Student: A leucine sits on a strand in the site we want to bind, on a UPF0033 domain-containing protein from Alphaproteobacteria. Our binder is an antibody Fv, numbered sequentially along each chain.

Target: MENTPNGLLDAQGLKCPLPVLRARKSIRSIEIGAMLTVLATDPAAPDDFKAFCDQAGHELISSKDVDGVITITLRRGR

Starting antibody: VH: QVQLKESGPGLVAPSQSLSITCTVSGFSLSAEFFHWVRQPPGKGLEWLGVIIVDDIIIYNSALMSRVSISKDNSKSQVFLKMKSLQTDDTAMYYCARDLRIKGKPQFNMAYWGQGTSVTVSS VL: QAVVTQESALTTSPGETVTLTCRSSTGAVTDADNVNWVQEKPDHLFTGLIGGRSSRVPGVPARFSGSLIGDKAALTITGAQTEDEAIYFCALLLGNQWVFGGGTKLTVL

Computed backbone of the complex, before any changes:
Amino acid sequence: MENTPNGLLDAQGLKCPLPVLRARKSIRSIEIGAMLTVLATDPAAPDDFKAFCDQAGHELISSKDVDGVITITLRRGR
Amino acid sequence: QVQLKESGPGLVAPSQSLSITCTVSGFSLSAEFFHWVRQPPGKGLEWLGVIIVDDIIIYNSALMSRVSISKDNSKSQVFLKMKSLQTDDTAMYYCARDLRIKGKPQFNMAYWGQGTSVTVSS
Amino acid sequence: QAVVTQESALTTSPGETVTLTCRSSTGAVTDADNVNWVQEKPDHLFTGLIGGRSSRVPGVPARFSGSLIGDKAALTITGAQTEDEAIYFCALLLGNQWVFGGGTKLTVL
């Protein structure tokens, strides 16, 4: 059972378009099939990341808002 | 007051596996980030990985084929497992909790356990 | 294979201001980077001091502060005290990897 090289991006405090721009760079450093977890506080982030995943060929796994911290998990598709 | 206490086997033979338990008191584990870090004798610190939200784990890429991190929220425990131990895996092993302020993770290894010594020797 | 470099040793005196630095082999440390400063005292007593960029851990004395100096992260102790004699590690989040420096042994005489 091999561990997948997942990634983590701290985008707290960043406003559109910065969270997605940082994620576009970060996702290149993980393998296809691995997950990137993004922490964001911009309310636009869930919609922005859905659009990013659709355009870039990634899979949006989840988006959860707990006390103003939005945890977005996506899987690299290409 | 945050308390973390590591518990491990002490002595392990080469090629065998290591299991270390970090017991956390005074806090709920559910959303907290927990790091594992080791320090070989007379050397600096090496980060092994972190368990974050939804039990997603980020591993040290150099070690990820041999390391497994998990937790059990109901027991307030975080686990480190390593396989295929060699003598250079001899170290003090620490768990550390990342700081949260008003629910926001600070990316700050603020609270450390006392560490547990692991010696890999035949 | 990123390397994080710190001074191996520094000496200061009580009441003096001392600055420790933390350099990345991959480029400049910027205000977008996550930096940790951790203190090791005898016997293997580790305490976080500064996290994120410059946020002080609650309970850490105000004399400890984090900053950027040029292309490096810095820990400044303003008015060093004898109990500050310790080994200080920095860690940088480079990509998705926390990379520790080699540690600075601070002597307070």
């Amino acid at each position: 059972m091999e561990n997948t090289p997942n990634g983590l991006l701290d985008a707290q405090g960043l406003k559109c378009p910065l969270p997605v721009l940082r994620a576009r760079k970060s996702i290149r450093s993980i393998e296809i099939g691995a997950m990137l977890t993004v922490l964001a506080t911009d309310p636009a982030a869930p919609d922005d990341f859905k659009a990013f995943c659709d355009q870039a060929g990634h899979e949006l796994i989840s988006s959860k808002d707990v006390d103003g911290v939005i945890t977005i998990t996506l899987r690299r598709g290409r | 007051q945050v308390q973390l206490k590591e518990s491990g086997p002490g002595l392990v033979a080469p090629s065998q596996s290591l299991s270390i338990t970090c017991t956390v008191s005074g806090f709920s584990l559910s959303a907290e980030f927990f790091h594992w870090v080791r320090q070989p004798p007379g050397k600096g610190l090496e980060w092994l990985g972190v368990i974050i939200v939804d039990d997603i784990i980020i591993y040290n890429s150099a070690l990820m084929s041999r390391v497994s991190i998990s937790k059990d929220n109901s027991k307030s425990q975080v686990f480190l497992k390593m396989k295929s131990l060699q003598t250079d895996d001899t170290a003090m092993y620490y768990c550390a909790r990342d700081l949260r302020i008003k629910g926001k993770p600070q990316f700050n290894m603020a609270y450390w356990g006392q560490g547990t010594s692991v010696t890999v020797s035949s | 294979q990123a390397v994080v470099t710190q001074e191996s040793a520094l000496t200061t005196s009580p009441g003096e201001t001392v600055t420790l630095t933390c350099r990345s082999s991959t480029g400049a440390v910027t205000d977008a980077d996550n930096v940790n400063w951790v203190q090791e005292k005898p016997d293997h007593l580790f305490t976080g001091l500064i996290g994120g960029r410059s946020s002080r851990v609650p309970g850490v004395p105000a004399r400890f502060s984090g900053s950027l100096i040029g292309d490096k992260a810095a820990l400044t102790i303003t008015g060093a005290q004898t109990e500050d004699e310790a080994i200080y590690f920095c860690a940088l989040l480079l990509g998705n990897q926390w990379v520790f420096g080699g540690g600075t042994k601070l002597t307070v005489l």

What meets that leucine?

Tutor: Target L39 lies against heavy-chain F33 and F107, the latter also reaching target L8 and D10. Heavy-chain CDR-H2 lies across the target's strands, while the framework meets its N-terminal loop. All structures and outcomes here are computed predictions, untested by experiment.

Student: Does the design with heavy-chain I57->N, I58->N and Y59->K gain or lose affinity?

Tutor: It loses predicted affinity. Originally, I57 makes a backbone hydrogen bond to target N6, I58 covers target N6, G7 and L8, and Y59 meets target N3. Polar replacements may weaken this CDR-H2 packing, but the variant cannot be placed reliably.

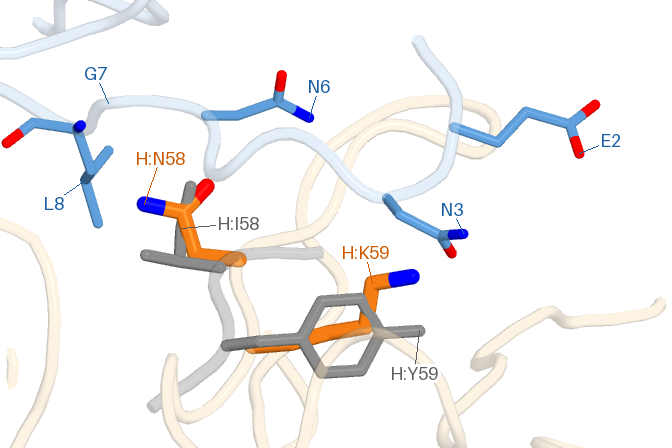
Heavy-chain I58->N and Y59->K near target N3, N6 and L8, with old side chains gray, new ones orange and target residues blue. Only one of the repeated predictions is pictured each time, with dashes for its possible hydrogen bonds; only those that persist from model to model count as bonds in the text.

Student: Do heavy-chain I56->H and I57->D impair binding?

Tutor: Yes, predicted binding suffers badly. I56 originally rests on target T73, beside I57's bond to target N6. The new arrangement is uncertain, though polar or charged groups may suit this patch poorly.

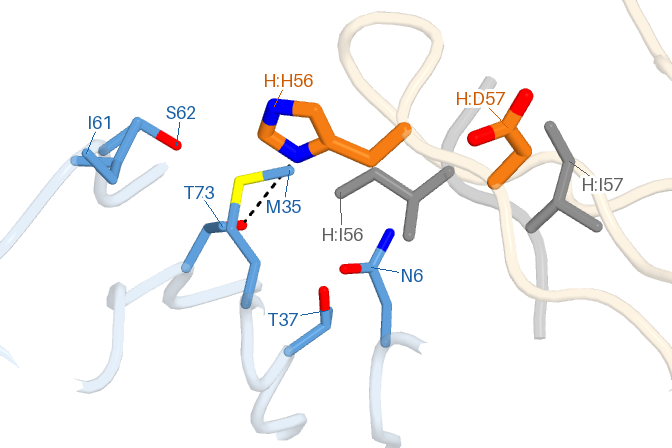
Heavy-chain I56->H and I57->D near target N6, T37 and T73.

Student: Does heavy-chain K104->N with light-chain A32->D and N34->H improve binding?

Tutor: No, modelled binding worsens. K104 in CDR-H3 starts against target V69, while A32 and N34 in CDR-L1 graze target R22 and D10, respectively. Without a dependable new structure, the cause stays open.

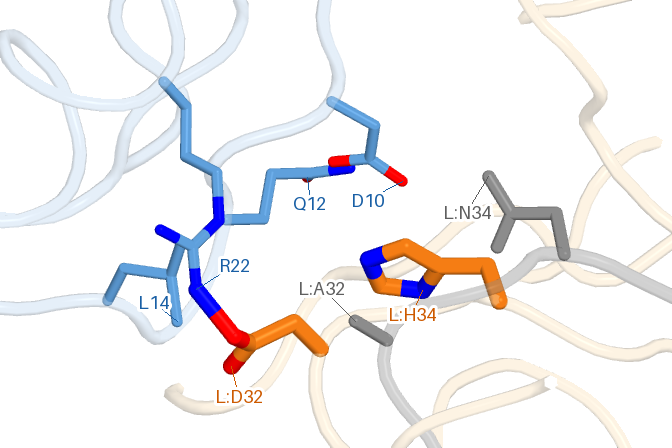
Light-chain A32->D and N34->H near target D10 and R22.

Student: How do heavy-chain D54->W, I56->W and I58->M affect the thermodynamic favourability of binding?

Tutor: It is predicted to fall sharply. The swaps remove the charge that pairs with target K64 and replace two packing isoleucines. Two tryptophans might crowd the strands, although their placement is unresolved.

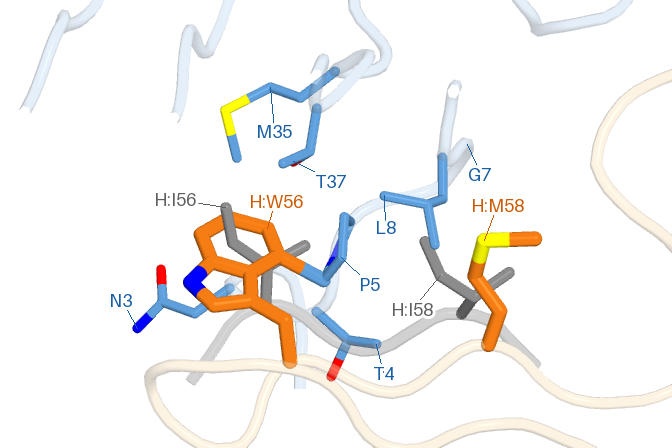
Heavy-chain I56->W and I58->M near target L8, M35 and T37.

Student: Tell me whether heavy-chain D54->E and A110->R with light-chain N96->H gain or lose affinity.

Tutor: They gain predicted affinity, making this the current lead. In CDR-L3, N96 touches target G7 and bonds to the backbone of target N6. H96 instead hydrogen-bonds to the target's L8 backbone and S29, and lies against G7, S26 and I30. Its ring thus spans strand and helix, plausibly driving the gain, though no design isolates it. E54 gives up the salt bridge to target K64, and R110 makes no lasting contact.

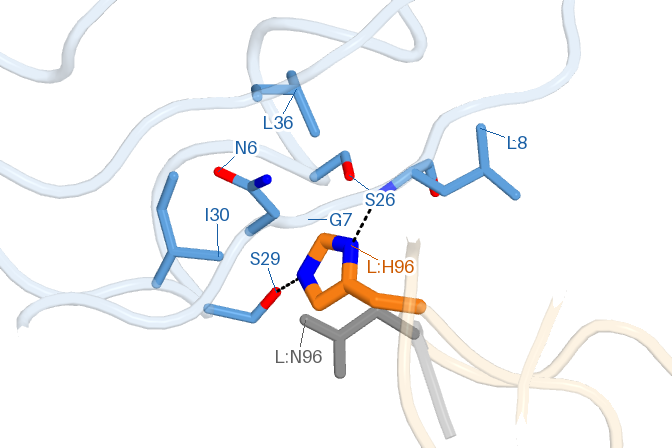
Light-chain N96->H near target G7, L8, S26, S29 and I30.

Student: Does adding heavy-chain I58->V and Q106->H impair binding?

Tutor: No, predicted binding improves, and both join the current lead. V58 keeps target N6 and L8 and adds G7, while position 106 only brushes target Q12 either way. Heavy-chain I52 now reaches target L39 and T71, and heavy-chain D55 forms a salt bridge with target K64. Perhaps the smaller valine lets CDR-H2 settle closer.

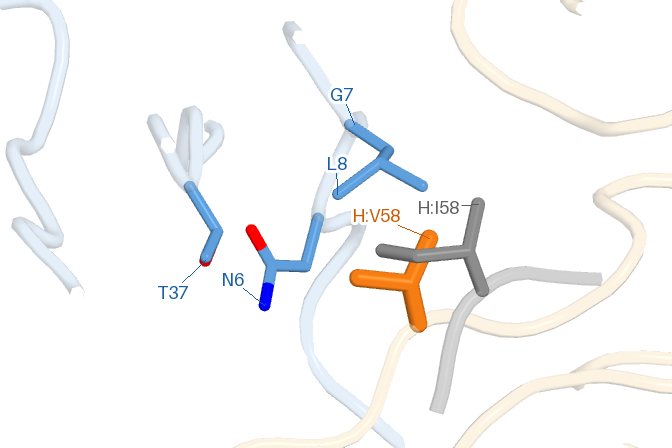
Heavy-chain I58->V near target N6, G7 and L8.

Student: Do heavy-chain F33->A and I57->T improve binding?

Tutor: No, computed binding is far worse. Alanine in CDR-H1 loses the ring's contact with target L39, and T57 loses the backbone bond to target N6. Heavy-chain I52's packing and D55's salt bridge also go, suggesting wider loosening.

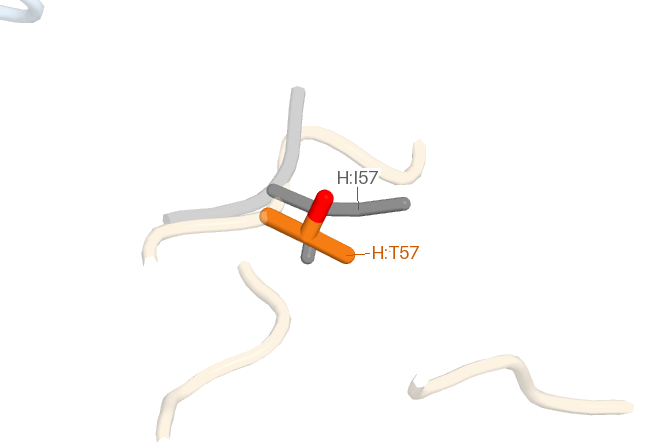
Heavy-chain I57->T, with no target residue close enough to draw.

Student: What do heavy-chain F33->V, D55->V and I57->V do to the favourability of binding?

Tutor: It drops steeply in the model. V33 falls short of target L39, V55 cannot pair with target K64, and V57 merely skims target N6. Hydrophobicity without reach may be insufficient at 33, but the effects are entangled.

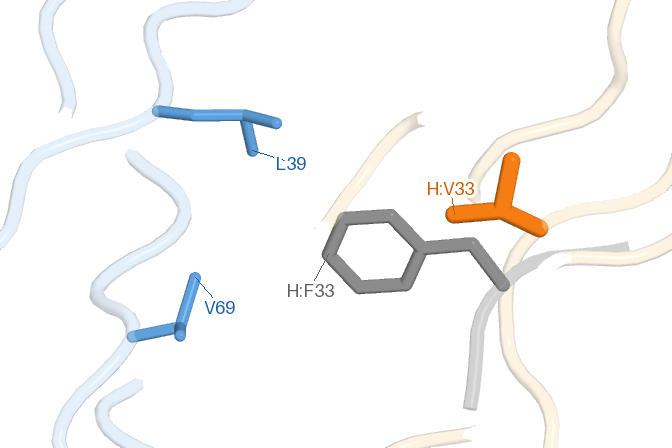
Heavy-chain F33->V near target L39 and V69.

Student: Is affinity gained or lost with heavy-chain I56->V and P105->T plus light-chain L93->A?

Tutor: Much is lost, by prediction. In the current lead, I56 covers target T37 and T71, P105 meets target Q12, and L93 meets target L8. No trustworthy arrangement emerges; losing proline's rigidity or leucine's reach could be responsible.

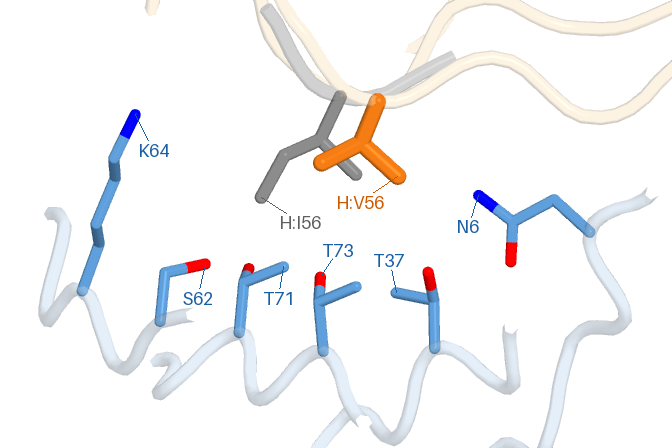
Heavy-chain I56->V near target T37 and T71.

Student: Do heavy-chain A31->R and I56->L with light-chain L93->K impair binding?

Tutor: Yes, severely, the model predicts. A31 initially just brushes target V66 and D67. Leucine changes the branching against the target's threonines, and lysine brings charge to a position facing hydrophobic target L8. That seems costly, but the new contacts are unknown.

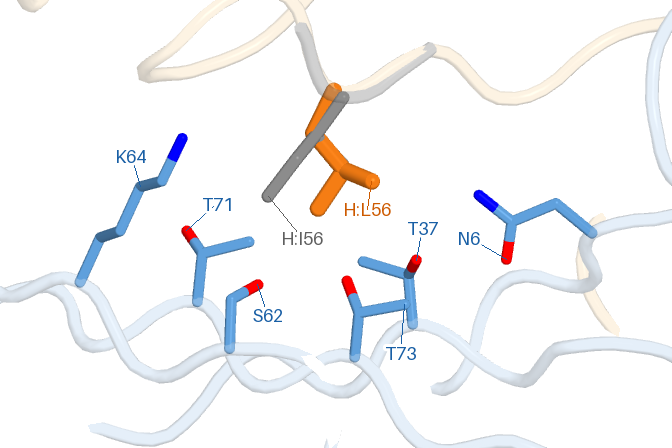
Heavy-chain I56->L, laid onto the earlier design's pose, near target T37 and T71.

Student: Do heavy-chain D55->V, Y59->S and F107->L improve binding?

Tutor: No, expected binding is much worse, and the antibody shifts. Position 55 trades its salt bridge for contact with target M35, and S59 loses target N3. L107 keeps target D10 and L39 but loses L8, perhaps lacking the ring's breadth.

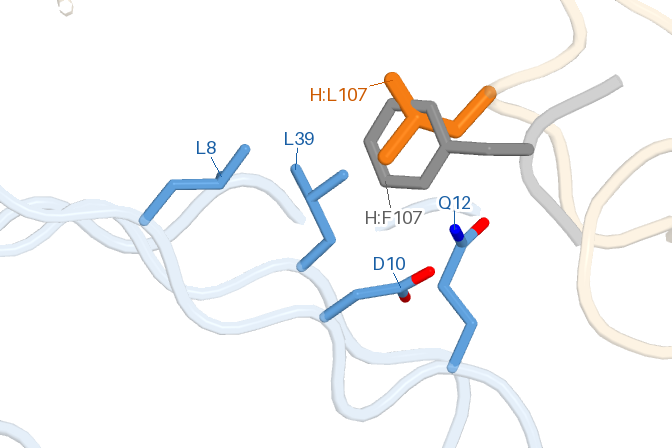
Heavy-chain F107->L near target L8, D10 and L39.

Student: How does favourability respond to heavy-chain R100->S and F107->L with light-chain A32->D?

Tutor: It is computed to fall greatly. S100 loses arginine's hydrogen bond to target Q12, and L107 holds no persistent contact. D32 gains a salt bridge to target R22, but light-chain R53 also comes near that positive charge. The CDR-H3 losses probably outweigh the new pairing.

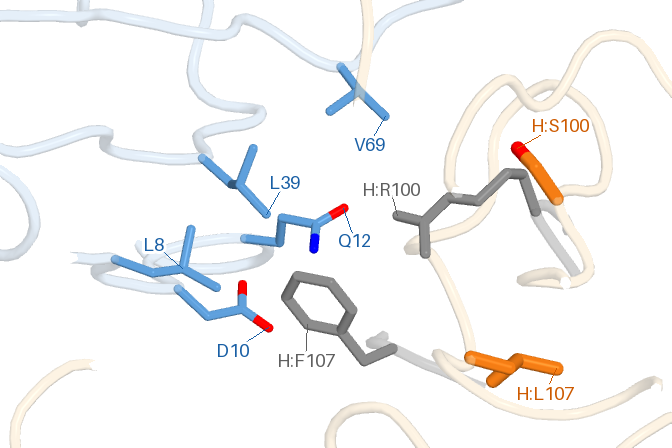
Heavy-chain F107->L and R100->S near target L8, Q12 and L39.

Student: Does heavy-chain V53->D with light-chain H96->M gain or lose affinity?

Tutor: It loses a great deal of predicted affinity. V53 only grazes target K64, whereas H96 in the current lead bonds to target S26 and S29 and, backbone to backbone, L8. Methionine cannot reproduce the ring's hydrogen bonding, a possible cause, though the variant's position is uncertain.

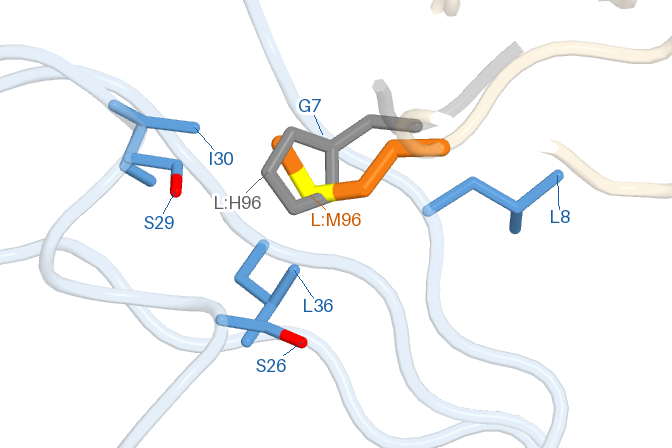
Light-chain H96->M near target L8, S26 and S29.

Student: Do light-chain N34->Y and W98->Y impair binding?

Tutor: Yes, modelled binding is heavily impaired. N34 hydrogen-bonds to target D10 in the current lead, and W98 lightly touches target L8. Tyrosine may be too large at 34, or tryptophan may support the loops; no reliable structure settles it.

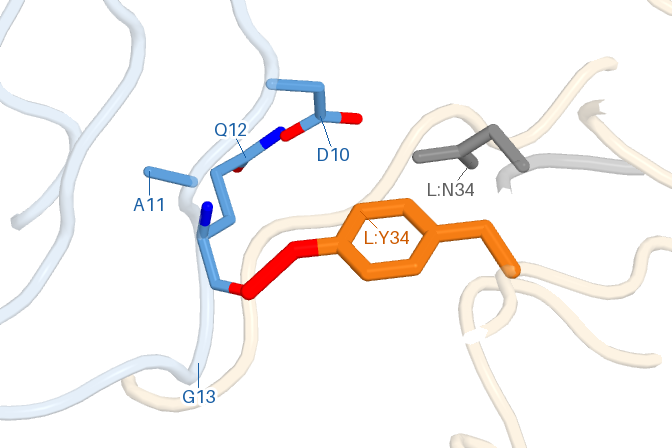
Light-chain N34->Y near target D10 and Q12.

Student: Does heavy-chain A31->D with light-chain N34->S improve binding?

Tutor: Yes, in the prediction, and this becomes the current lead. S34 keeps the hydrogen bond to target D10 and now nestles against it, as does light-chain L93, suggesting that a smaller partner fits better. D31 makes fuller contact with target V66 than alanine does, despite approaching the like charge of target D67. Either swap could supply the gain.

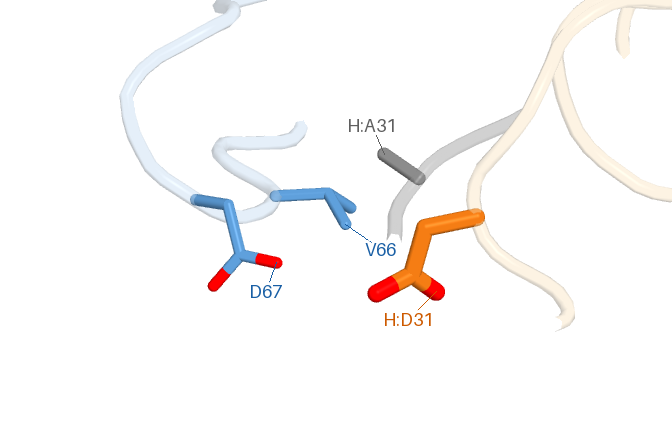
Heavy-chain A31->D near target V66 and D67.

Student: How do heavy-chain I56->V and I57->V affect favourability?

Tutor: It is predicted to stay about the same, so the current lead stands. V56 still covers target T37 and T71, and V57 retains the backbone bond to target N6. Valine shares isoleucine's beta branching, and its tolerance here suggests that the earlier losses involving these swaps owe more to their companions.

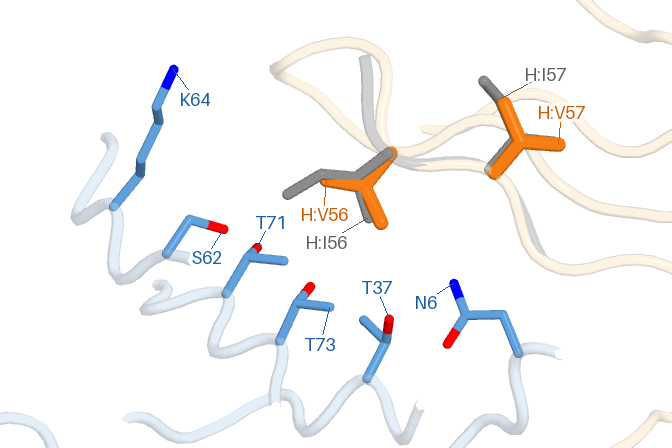
Heavy-chain I56->V and I57->V near target N6, T37 and T71.

Student: Which design is best overall?

Tutor: The one carrying heavy-chain A31->D, D54->E, I58->V, Q106->H and A110->R with light-chain N34->S and N96->H. Its predicted binding is far better than the starting antibody's, with a confidently modelled interface.

Final antibody: VH: QVQLKESGPGLVAPSQSLSITCTVSGFSLSDEFFHWVRQPPGKGLEWLGVIIVEDIIVYNSALMSRVSISKDNSKSQVFLKMKSLQTDDTAMYYCARDLRIKGKPHFNMRYWGQGTSVTVSS VL: QAVVTQESALTTSPGETVTLTCRSSTGAVTDADSVNWVQEKPDHLFTGLIGGRSSRVPGVPARFSGSLIGDKAALTITGAQTEDEAIYFCALLLGHQWVFGGGTKLTVL

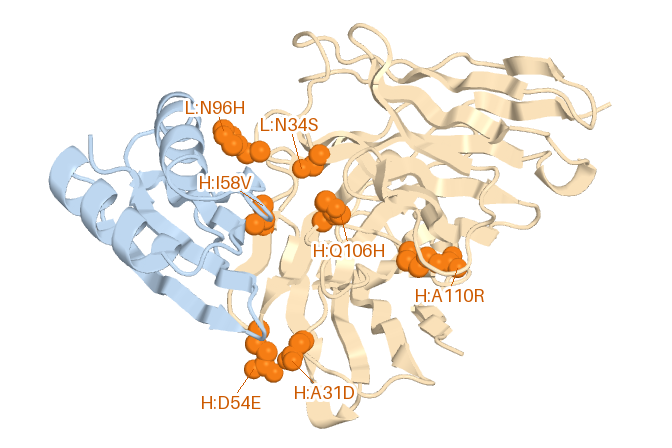
The final complex, with the target pale blue, the antibody pale orange and side chains that differ from the start as orange spheres.

Student: So what does this target want from a binder?

Tutor: The predictions favour hydrophobic cover for target L8 and L39, from heavy-chain F33, I52, V58 and F107 and light-chain L93. Isoleucine or valine suits heavy-chain 56 and 57. Around that core they favour specific polar partners: light-chain H96 between the target's strand and helix, a small hydrogen-bonding residue at light-chain 34 for target D10, heavy-chain D55 for target K64, and heavy-chain R100 for target Q12.

They disfavour shrinking the two phenylalanines, putting bulky or strongly polar residues at heavy-chain 56 to 58, and shortening or charging light-chain 93. Because the swaps come in groups, each single-position preference remains an inference.